Engineer: The target is the HECT domain of the rat E3 ubiquitin-protein ligase TRIP12: PDHGYTHDSRAVKFLFEILSSFDNEQQRLFLQFVTGSPRLPVGGFRSLNPPLTIVRKTFESTENPDDFLPSVMTCVNYLKLPDYSSIEIMRDKLLIAAREGQQSFHLS

The starting minibinder is: QEEGFTLRELFLIFIREALENKNLSPEEKEEIKRKLKRFYELLKNFASEEDLEIFERELEEFEKKVSQ

The predicted pose of the binder on its target:
């Protein structure tokens, strides 16, 4: 079993295609999701330390990664990304997670 | 130790793979340029000034090679 992603992983290729296809609103949602911030600061997040890192979200052998959303650990700046079987599933789940994360800010 | 990748690494992987593909049509080259520029806009939110200069140089080199 793989304990992380390498640069040859399909998820690496999928993620680039998805992020490079985002319009301005989708980029904004993604930034809010990965930073845990309801508002984007003027000047961006370029001082994040450690840098935002994409890591593999792990599952039990009986679980299908395609059924789960990505999650964020903002204290360490990790995006935990399931190893989805297709780019369409990854795009869909990523946007769902980003939109649900935005709604949770309204409950605070 | 490190078990993931950063957005900087993702950008660099994609550019390297695009440069290795010698059979790109003009339409494919333009699409790749557009994708790299969109991804760069996202990276500006996370990258240091030094990293941004590197990314801009890599984009310029890609555009130069694909326009030959």
């Amino acid at each position: 079993p793989d304990h992380g992603y390498t640069h040859d992983s399909r998820a690496v290729k999928f993620l680039f295609e998805i992020l490079s296809s985002f319009d301005n609103e989708q980029q904004r949602l993604f930034l809010q999701f990965v930073t845990g911030s309801p508002r984007l600061p003027v000047g961006g997040f370029r001082s994040l330390n450690p840098p935002l890192t994409i890591v593999r979200k792990t599952f039990e052998s009986t679980e299908n990664p395609d059924d789960f959303l990505p999650s964020v650990m903002t204290c360490v700046n990790y995006l935990k990304l399931p190893d989805y079987s297709s780019i369409e599933i990854m795009r869909d789940k990523l946007l769902i997670a980003a939109r649900e994360g935005q709604q949770s800010f309204h409950l605070s | 130790q490190e078990e993931g990748f950063t957005l900087r690494e993702l950008f660099l992987i994609f550019i390297r793979e695009a440069l290795e593909n010698k059979n790109l049509s003009p339409e494919e080259k333009e699409e790749i340029k557009r994708k790299l520029k969109r991804f760069y806009e996202l990276l500006k939110n996370f990258a240091s000034e030094e990293d941004l200069e590197i990314f801009e140089r890599e984009l310029e080199e890609f555009e130069k090679k694909v326009s030959q």

Analyst: Every structure and outcome here is a computed prediction, with no lab measurement behind it.

Engineer: Do the binder substitutions p.Phe5Leu, p.Thr6Phe, p.Lys35His and p.Phe39Ile leave the target bound more firmly?

Analyst: No, far less firmly, by prediction, so the start remains the incumbent. Originally, binder loop residue Phe5 lies against target Val12, Leu15 and Ile54, while Lys35 and Phe39 in binder helix 2 meet target Phe16. This candidate cannot be placed reliably, so the cause is unresolved.

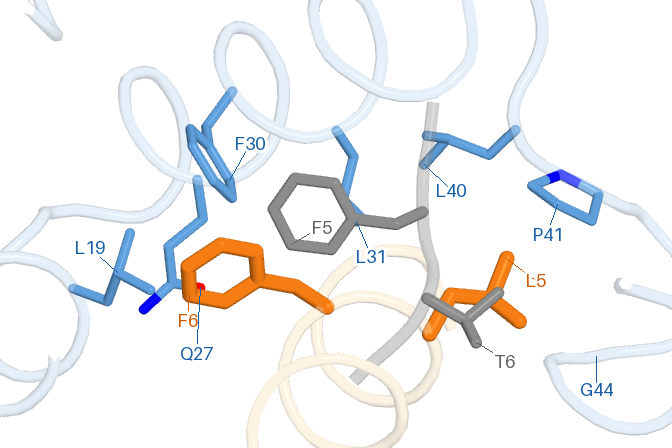
The p.Phe5Leu and p.Thr6Phe sites, with the old binder overlaid: old side chains gray, new ones orange, and target residues, including Phe30 and Leu31, blue. In every panel, a dashed line is a polar contact in that particular model; some don't hold up in repeat predictions, and the text doesn't count them.

Engineer: Do p.Thr6Leu, p.Leu10Phe, p.Leu36Arg and p.Lys44Asp render the binder less effective?

Analyst: Yes, it is predicted to be far less effective, and they are dropped. Binder Leu10 and Leu36, from helices 1 and 2, both touch target Phe16. Added bulk or charge may disturb that hydrophobic cluster, but the new arrangement is too uncertain to tell.

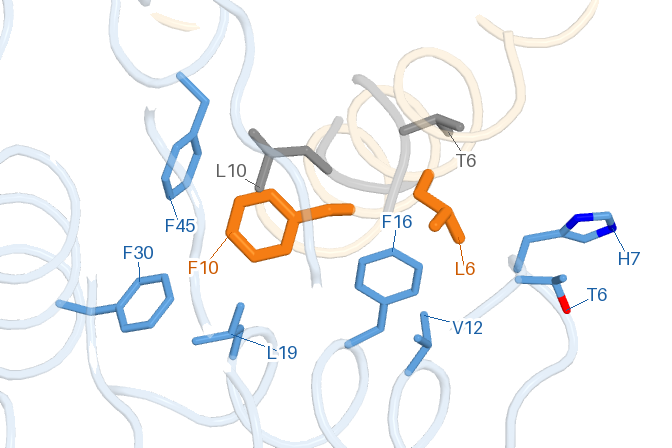
The p.Leu10Phe and p.Thr6Leu sites, old binder overlaid, with target Val12, Phe16 and Leu19.

Engineer: Are p.Glu3Tyr, p.Leu10Ile, p.Phe14Glu and p.Leu36Phe bad news for binding?

Analyst: No, good news: predicted binding rises, and all four enter the incumbent. Binder Glu14, in helix 1, keeps the contact with target Phe16 and adds a salt bridge to target Lys13. Binder Tyr3 rests on target Tyr5, which the glutamate only grazed, while binder Ile10 and Phe36 keep their predecessors' hydrophobic partners. No substitution can be credited alone.

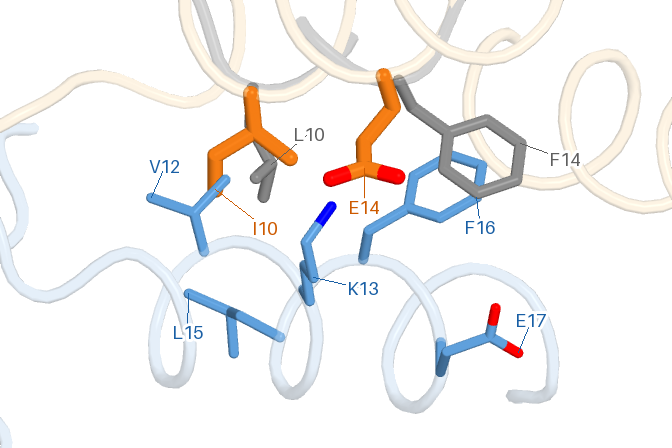
The p.Leu10Ile and p.Phe14Glu sites with target Val12, Lys13 and Phe16.

Engineer: What happens to binding with p.Gly4Arg, p.Phe5Val and p.Leu42Trp?

Analyst: It is expected to fall, so the incumbent stays. Binder Arg4 gains a hydrogen bond to target Tyr78, but the smaller Val5 loses packing against target Ile54, and binder Trp42, in helix 2, loses target Leu31. The binder also shifts, perhaps because these side chains fit poorly.

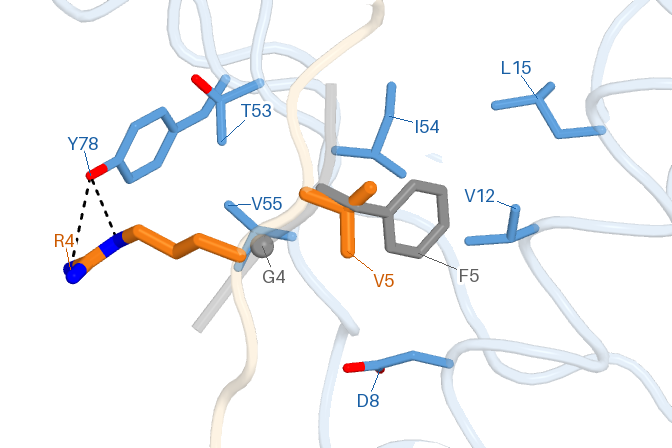
The p.Phe5Val and p.Gly4Arg sites with target Val12, Ile54 and Tyr78.

Engineer: Should p.Asn45Glu be considered a downgrade?

Analyst: No, it is modelled as essentially a lateral move, and is not kept. This helix 2 position still touches target Leu31 and adds Leu40. Its hydrogen bond to target Arg46 goes, but the one to target Phe45 survives, plausibly because it uses only backbone atoms.

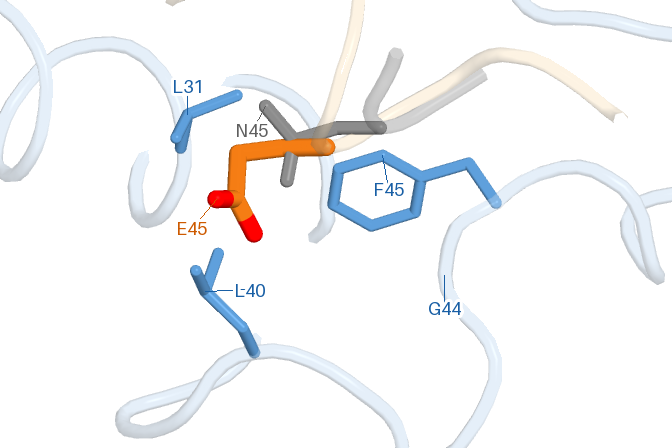
The p.Asn45Glu site with target Leu31, Leu40 and Phe45.

Engineer: I'm curious whether p.Phe39Ala leaves the target held more firmly.

Analyst: No, less firmly in the prediction, so binder Phe39 stays. Its ring lies against target Phe16 and Leu19, whereas alanine hardly reaches the surface. A methyl group probably leaves this hydrophobic patch poorly covered.

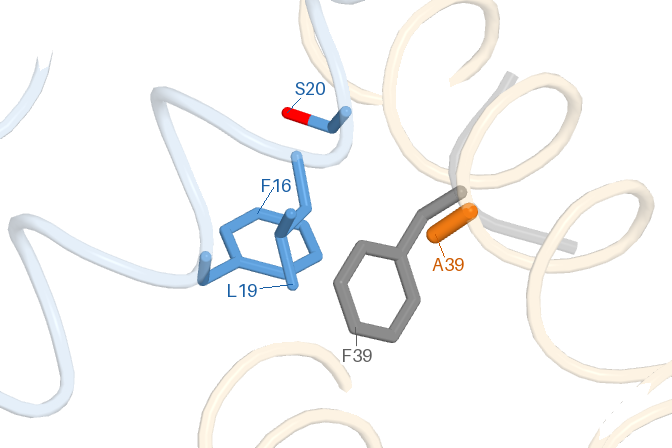
The p.Phe39Ala site with target Phe16, Leu19 and Ser20.

Engineer: Do p.Gln1Pro, p.Tyr3Pro and p.Glu14His make the binder less effective?

Analyst: Yes, slightly, as computed, and none is kept. Binder Pro3 only brushes target Tyr5, where the tyrosine made solid contact. Binder His14 touches target Val12, Lys13 and Phe16, but the salt bridges from binder positions 14 and 17 to that lysine disappear. Either change could contribute.

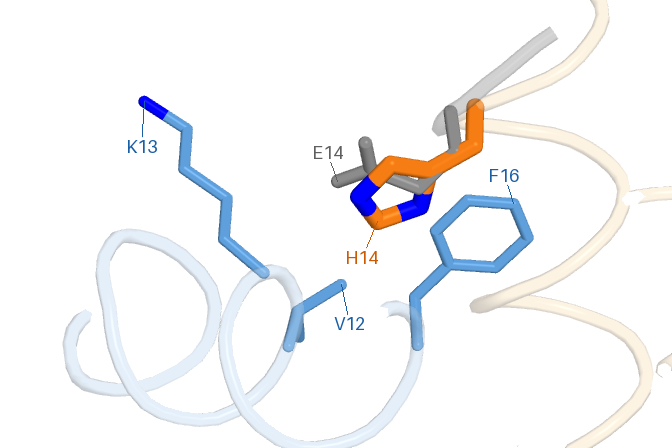
The p.Glu14His site with target Val12, Lys13 and Phe16.

Engineer: Are p.Phe5Tyr, p.Glu14Met, p.Phe36Trp and p.Asn45Ser bad news?

Analyst: Yes, predicted binding suffers, and the incumbent holds. Binder Tyr5 keeps the backbone bond to target Ile54 but stops nestling against it; its hydroxyl may suit that hydrophobic site poorly. Binder Met14 cannot form the salt bridge, and Trp36, despite its size, only skims target Phe16.

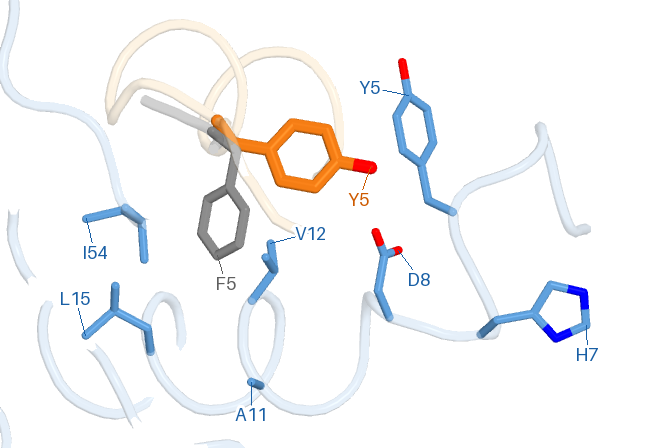
The p.Phe5Tyr site with target Tyr5, Val12 and Ile54.

Engineer: What happens with p.Gln1Leu, p.Lys35Asn, p.Leu42Trp and p.Asn45Thr?

Analyst: Binding is expected to drop sharply, so all are discarded. Binder Asn35 lacks the charge that paired with target Glu17, and binder Thr45 loses target Leu31. Binder Trp42 keeps all of leucine's partners, though touching them need not mean fitting well.

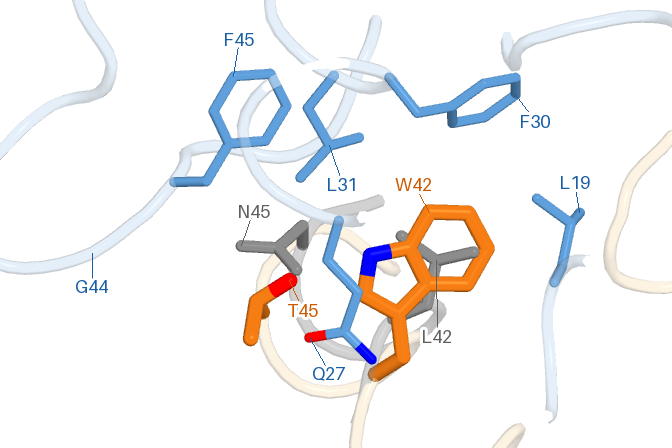
The p.Leu42Trp and p.Asn45Thr sites with target Leu19, Phe30 and Leu31.

Engineer: Is p.Leu42His a downgrade from the incumbent?

Analyst: Yes, a predicted downgrade, so leucine stays. Histidine gains a hydrogen bond to the backbone of target Leu19 but gives up target Phe30 and Leu31. The polar bond apparently cannot repay the lost hydrophobic packing.

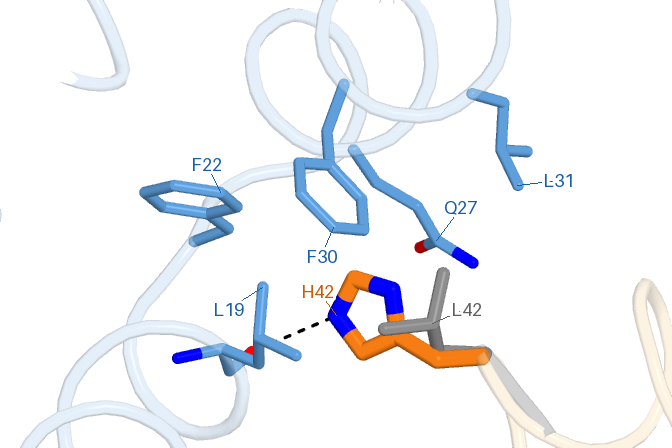
The p.Leu42His site with target Leu19, Phe30 and Leu31.

Engineer: Do p.Gln1Leu, p.Glu14Leu and p.Lys44Tyr hold the target more firmly?

Analyst: No, about as firmly in the model, and they are not adopted. Binder Leu14 trades the salt bridge for packing against target Val12 and Lys13, so a charge there seems optional. Binder Leu1 reaches target Tyr78, while binder position 44 loses its backbone bond to target Arg46. Gains and losses may cancel.

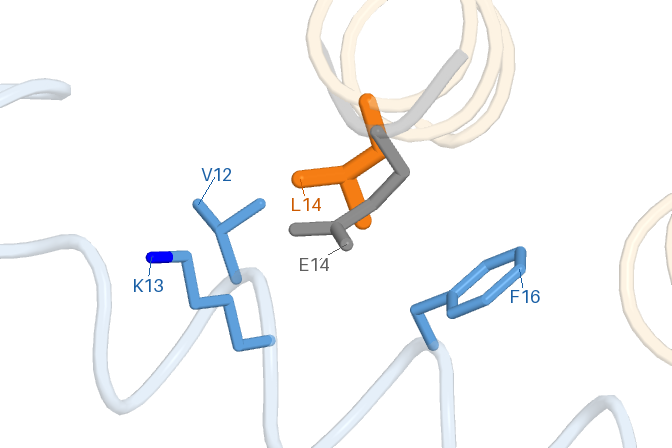
The p.Glu14Leu site with target Val12, Lys13 and Phe16.

Engineer: Do p.Gly4Pro, p.Phe5Tyr, p.Glu14Gln and p.Asn45Lys render the binder less effective?

Analyst: Yes, by prediction, leaving the incumbent unchanged. Binder Tyr5 again loses packing with target Ala11 and Ile54, and target Lys13 loses both salt bridges. That adds suspicion against tyrosine at binder position 5 without isolating it.

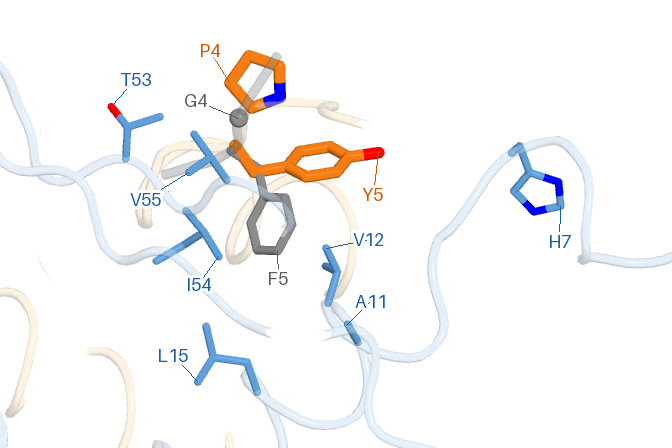
The p.Phe5Tyr and p.Gly4Pro sites with target Ala11, Val12 and Ile54.

Engineer: Do p.Gln1Val, p.Lys35Leu, p.Arg38Tyr and p.Lys44Gln spell trouble?

Analyst: Yes, computed binding suffers badly, and none carries forward. In the incumbent's helix 2, Lys35 pairs with target Glu17, and binder Arg38 hydrogen-bonds to target Phe22, Asp23 and Asn24. Removing both charges may matter, but there is no dependable placement from which to read new contacts.

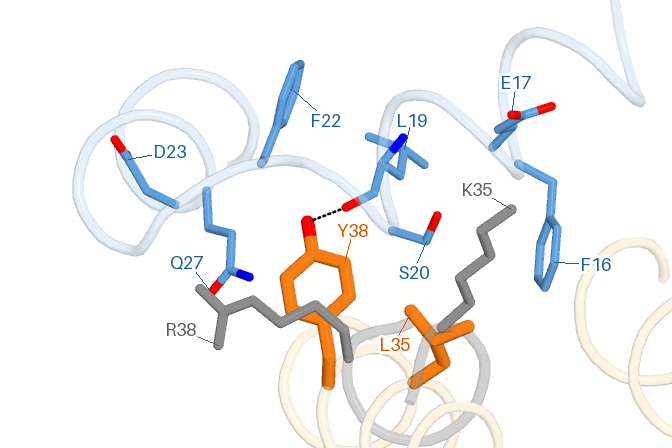
The p.Arg38Tyr and p.Lys35Leu sites with target Glu17, Phe22 and Asp23.

Engineer: What happens to binding with p.Arg38Thr alone?

Analyst: It is expected to stay put, and arginine is retained. Threonine loses those three hydrogen bonds but keeps target Ser20 and a backbone bond to target Gln27. The arginine's bonds may be worth little because water can satisfy the same groups.

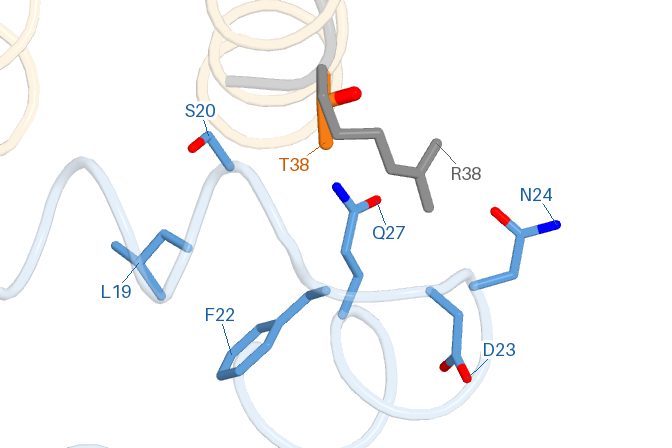
The p.Arg38Thr site with target Ser20, Asn24 and Gln27.

Engineer: Should the candidate with p.Phe5Arg, p.Glu14Phe and p.Arg38Met count as a downgrade?

Analyst: Yes, a large predicted one, so it is set aside. Binder Arg5 swaps packing with target Ala11, Val12 and Ile54 for Thr6 and His7, as might be expected of a charge avoiding a hydrophobic site. The other two substitutions shed polar bonds that earlier candidates could spare, making position 5 the likeliest cause, though unproven.

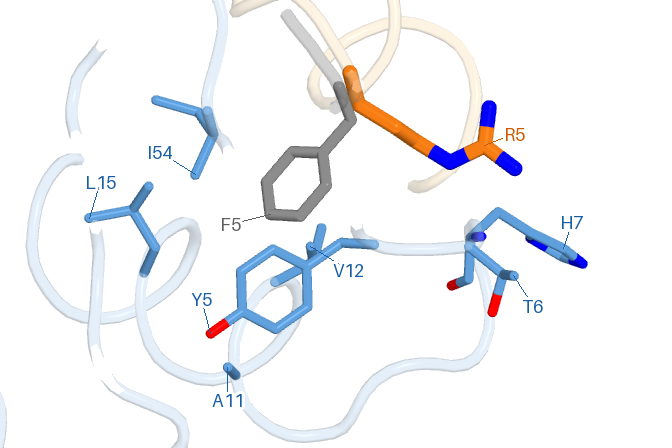
The p.Phe5Arg site with target His7, Val12 and Ile54.

Engineer: Do p.Leu7Phe, p.Asn45Met and p.Ala47Gln leave the target bound more firmly?

Analyst: No, about as firmly, as modelled, so the incumbent stands. Binder Phe7, in helix 1, adds target Leu19 and Phe30, and binder Met45 adds target Gly44, while binder loop residue Gln47 stays peripheral. Binder Phe46 loses target Leu52, possibly offsetting the gains.

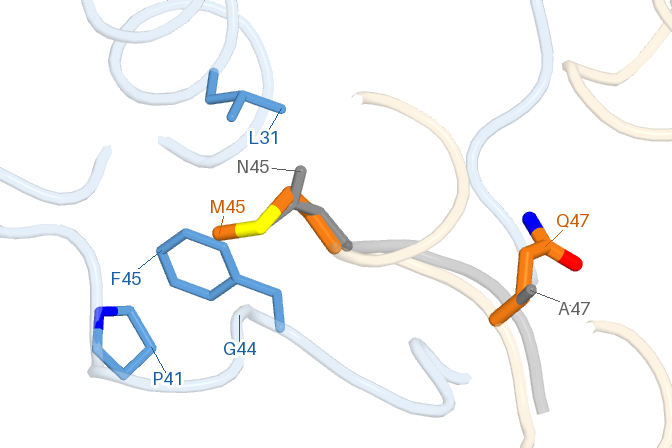
The p.Asn45Met and p.Ala47Gln sites with target Leu31, Gly44 and Phe45.

Engineer: Does p.Asn45Tyr render the binder less effective?

Analyst: No, it is predicted to be more effective, and becomes the incumbent. Tyrosine keeps target Leu31 and reaches Leu40, although the backbone bonds to target Phe45 and Arg46 drop out. Glutamate reached both leucines without benefit, so contacts alone don't explain this. A broad aromatic ring may cover them better.

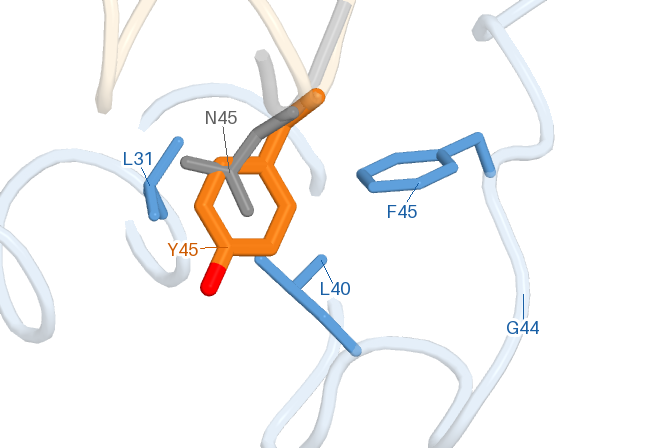
The p.Asn45Tyr site with target Leu31, Leu40 and Phe45.

Engineer: Are p.Glu2Pro, p.Leu42Ile and p.Ser67Ala bad news for binding?

Analyst: No, predicted binding rises slightly, and all three are kept. Binder Ile42 remains aliphatic and retains target Leu19, Gln27 and Phe30, losing Leu31. Pro2 in the binder's opening loop and Ala67 in its helix 3 make no lasting target contact. The contacts don't clearly explain the gain.

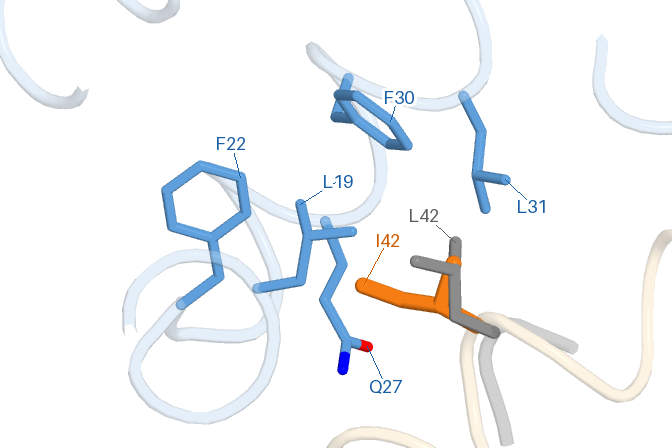
The p.Leu42Ile site with target Leu19, Gln27 and Phe30.

Engineer: Which design is best overall?

Analyst: That candidate, predicted to bind far better than the start: QPYGFTLREIFLIEIREALENKNLSPEEKEEIKRKFKRFYEILKYFASEEDLEIFERELEEFEKKVAQ

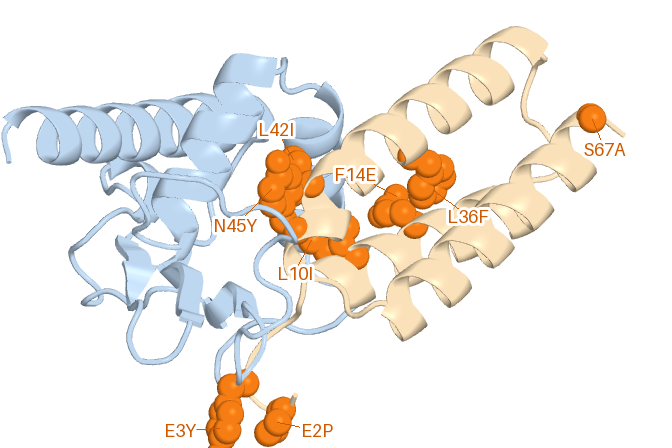
The final complex, with the target pale blue, the binder pale orange and side chains changed from the start as orange spheres.

Engineer: What does this target want from a binder?

Analyst: The predictions favor well-fitted hydrophobic side chains along binder helix 2: phenylalanine at 39 against target Phe16 and Leu19, leucine or isoleucine at 42 against target Leu19 and Phe30, and tyrosine at 45 over target Leu31 and Leu40. Single substitutions support all three positions.

Combined substitutions also point to binder Phe5 beside target Val12 and Ile54 and, more tentatively, binder Lys35 opposite target Glu17. Binder Ile10 and Phe36 adjoin target Phe16, and binder Phe46, never varied, covers target Leu31, Leu48 and Leu52. The polar bonds of binder Glu14 and Arg38 appear replaceable.

The predictions argue against alanine at binder position 39 and histidine at 42. Tryptophan at 42 and every replacement tried for binder Phe5 also look best avoided, though they appear only alongside other substitutions.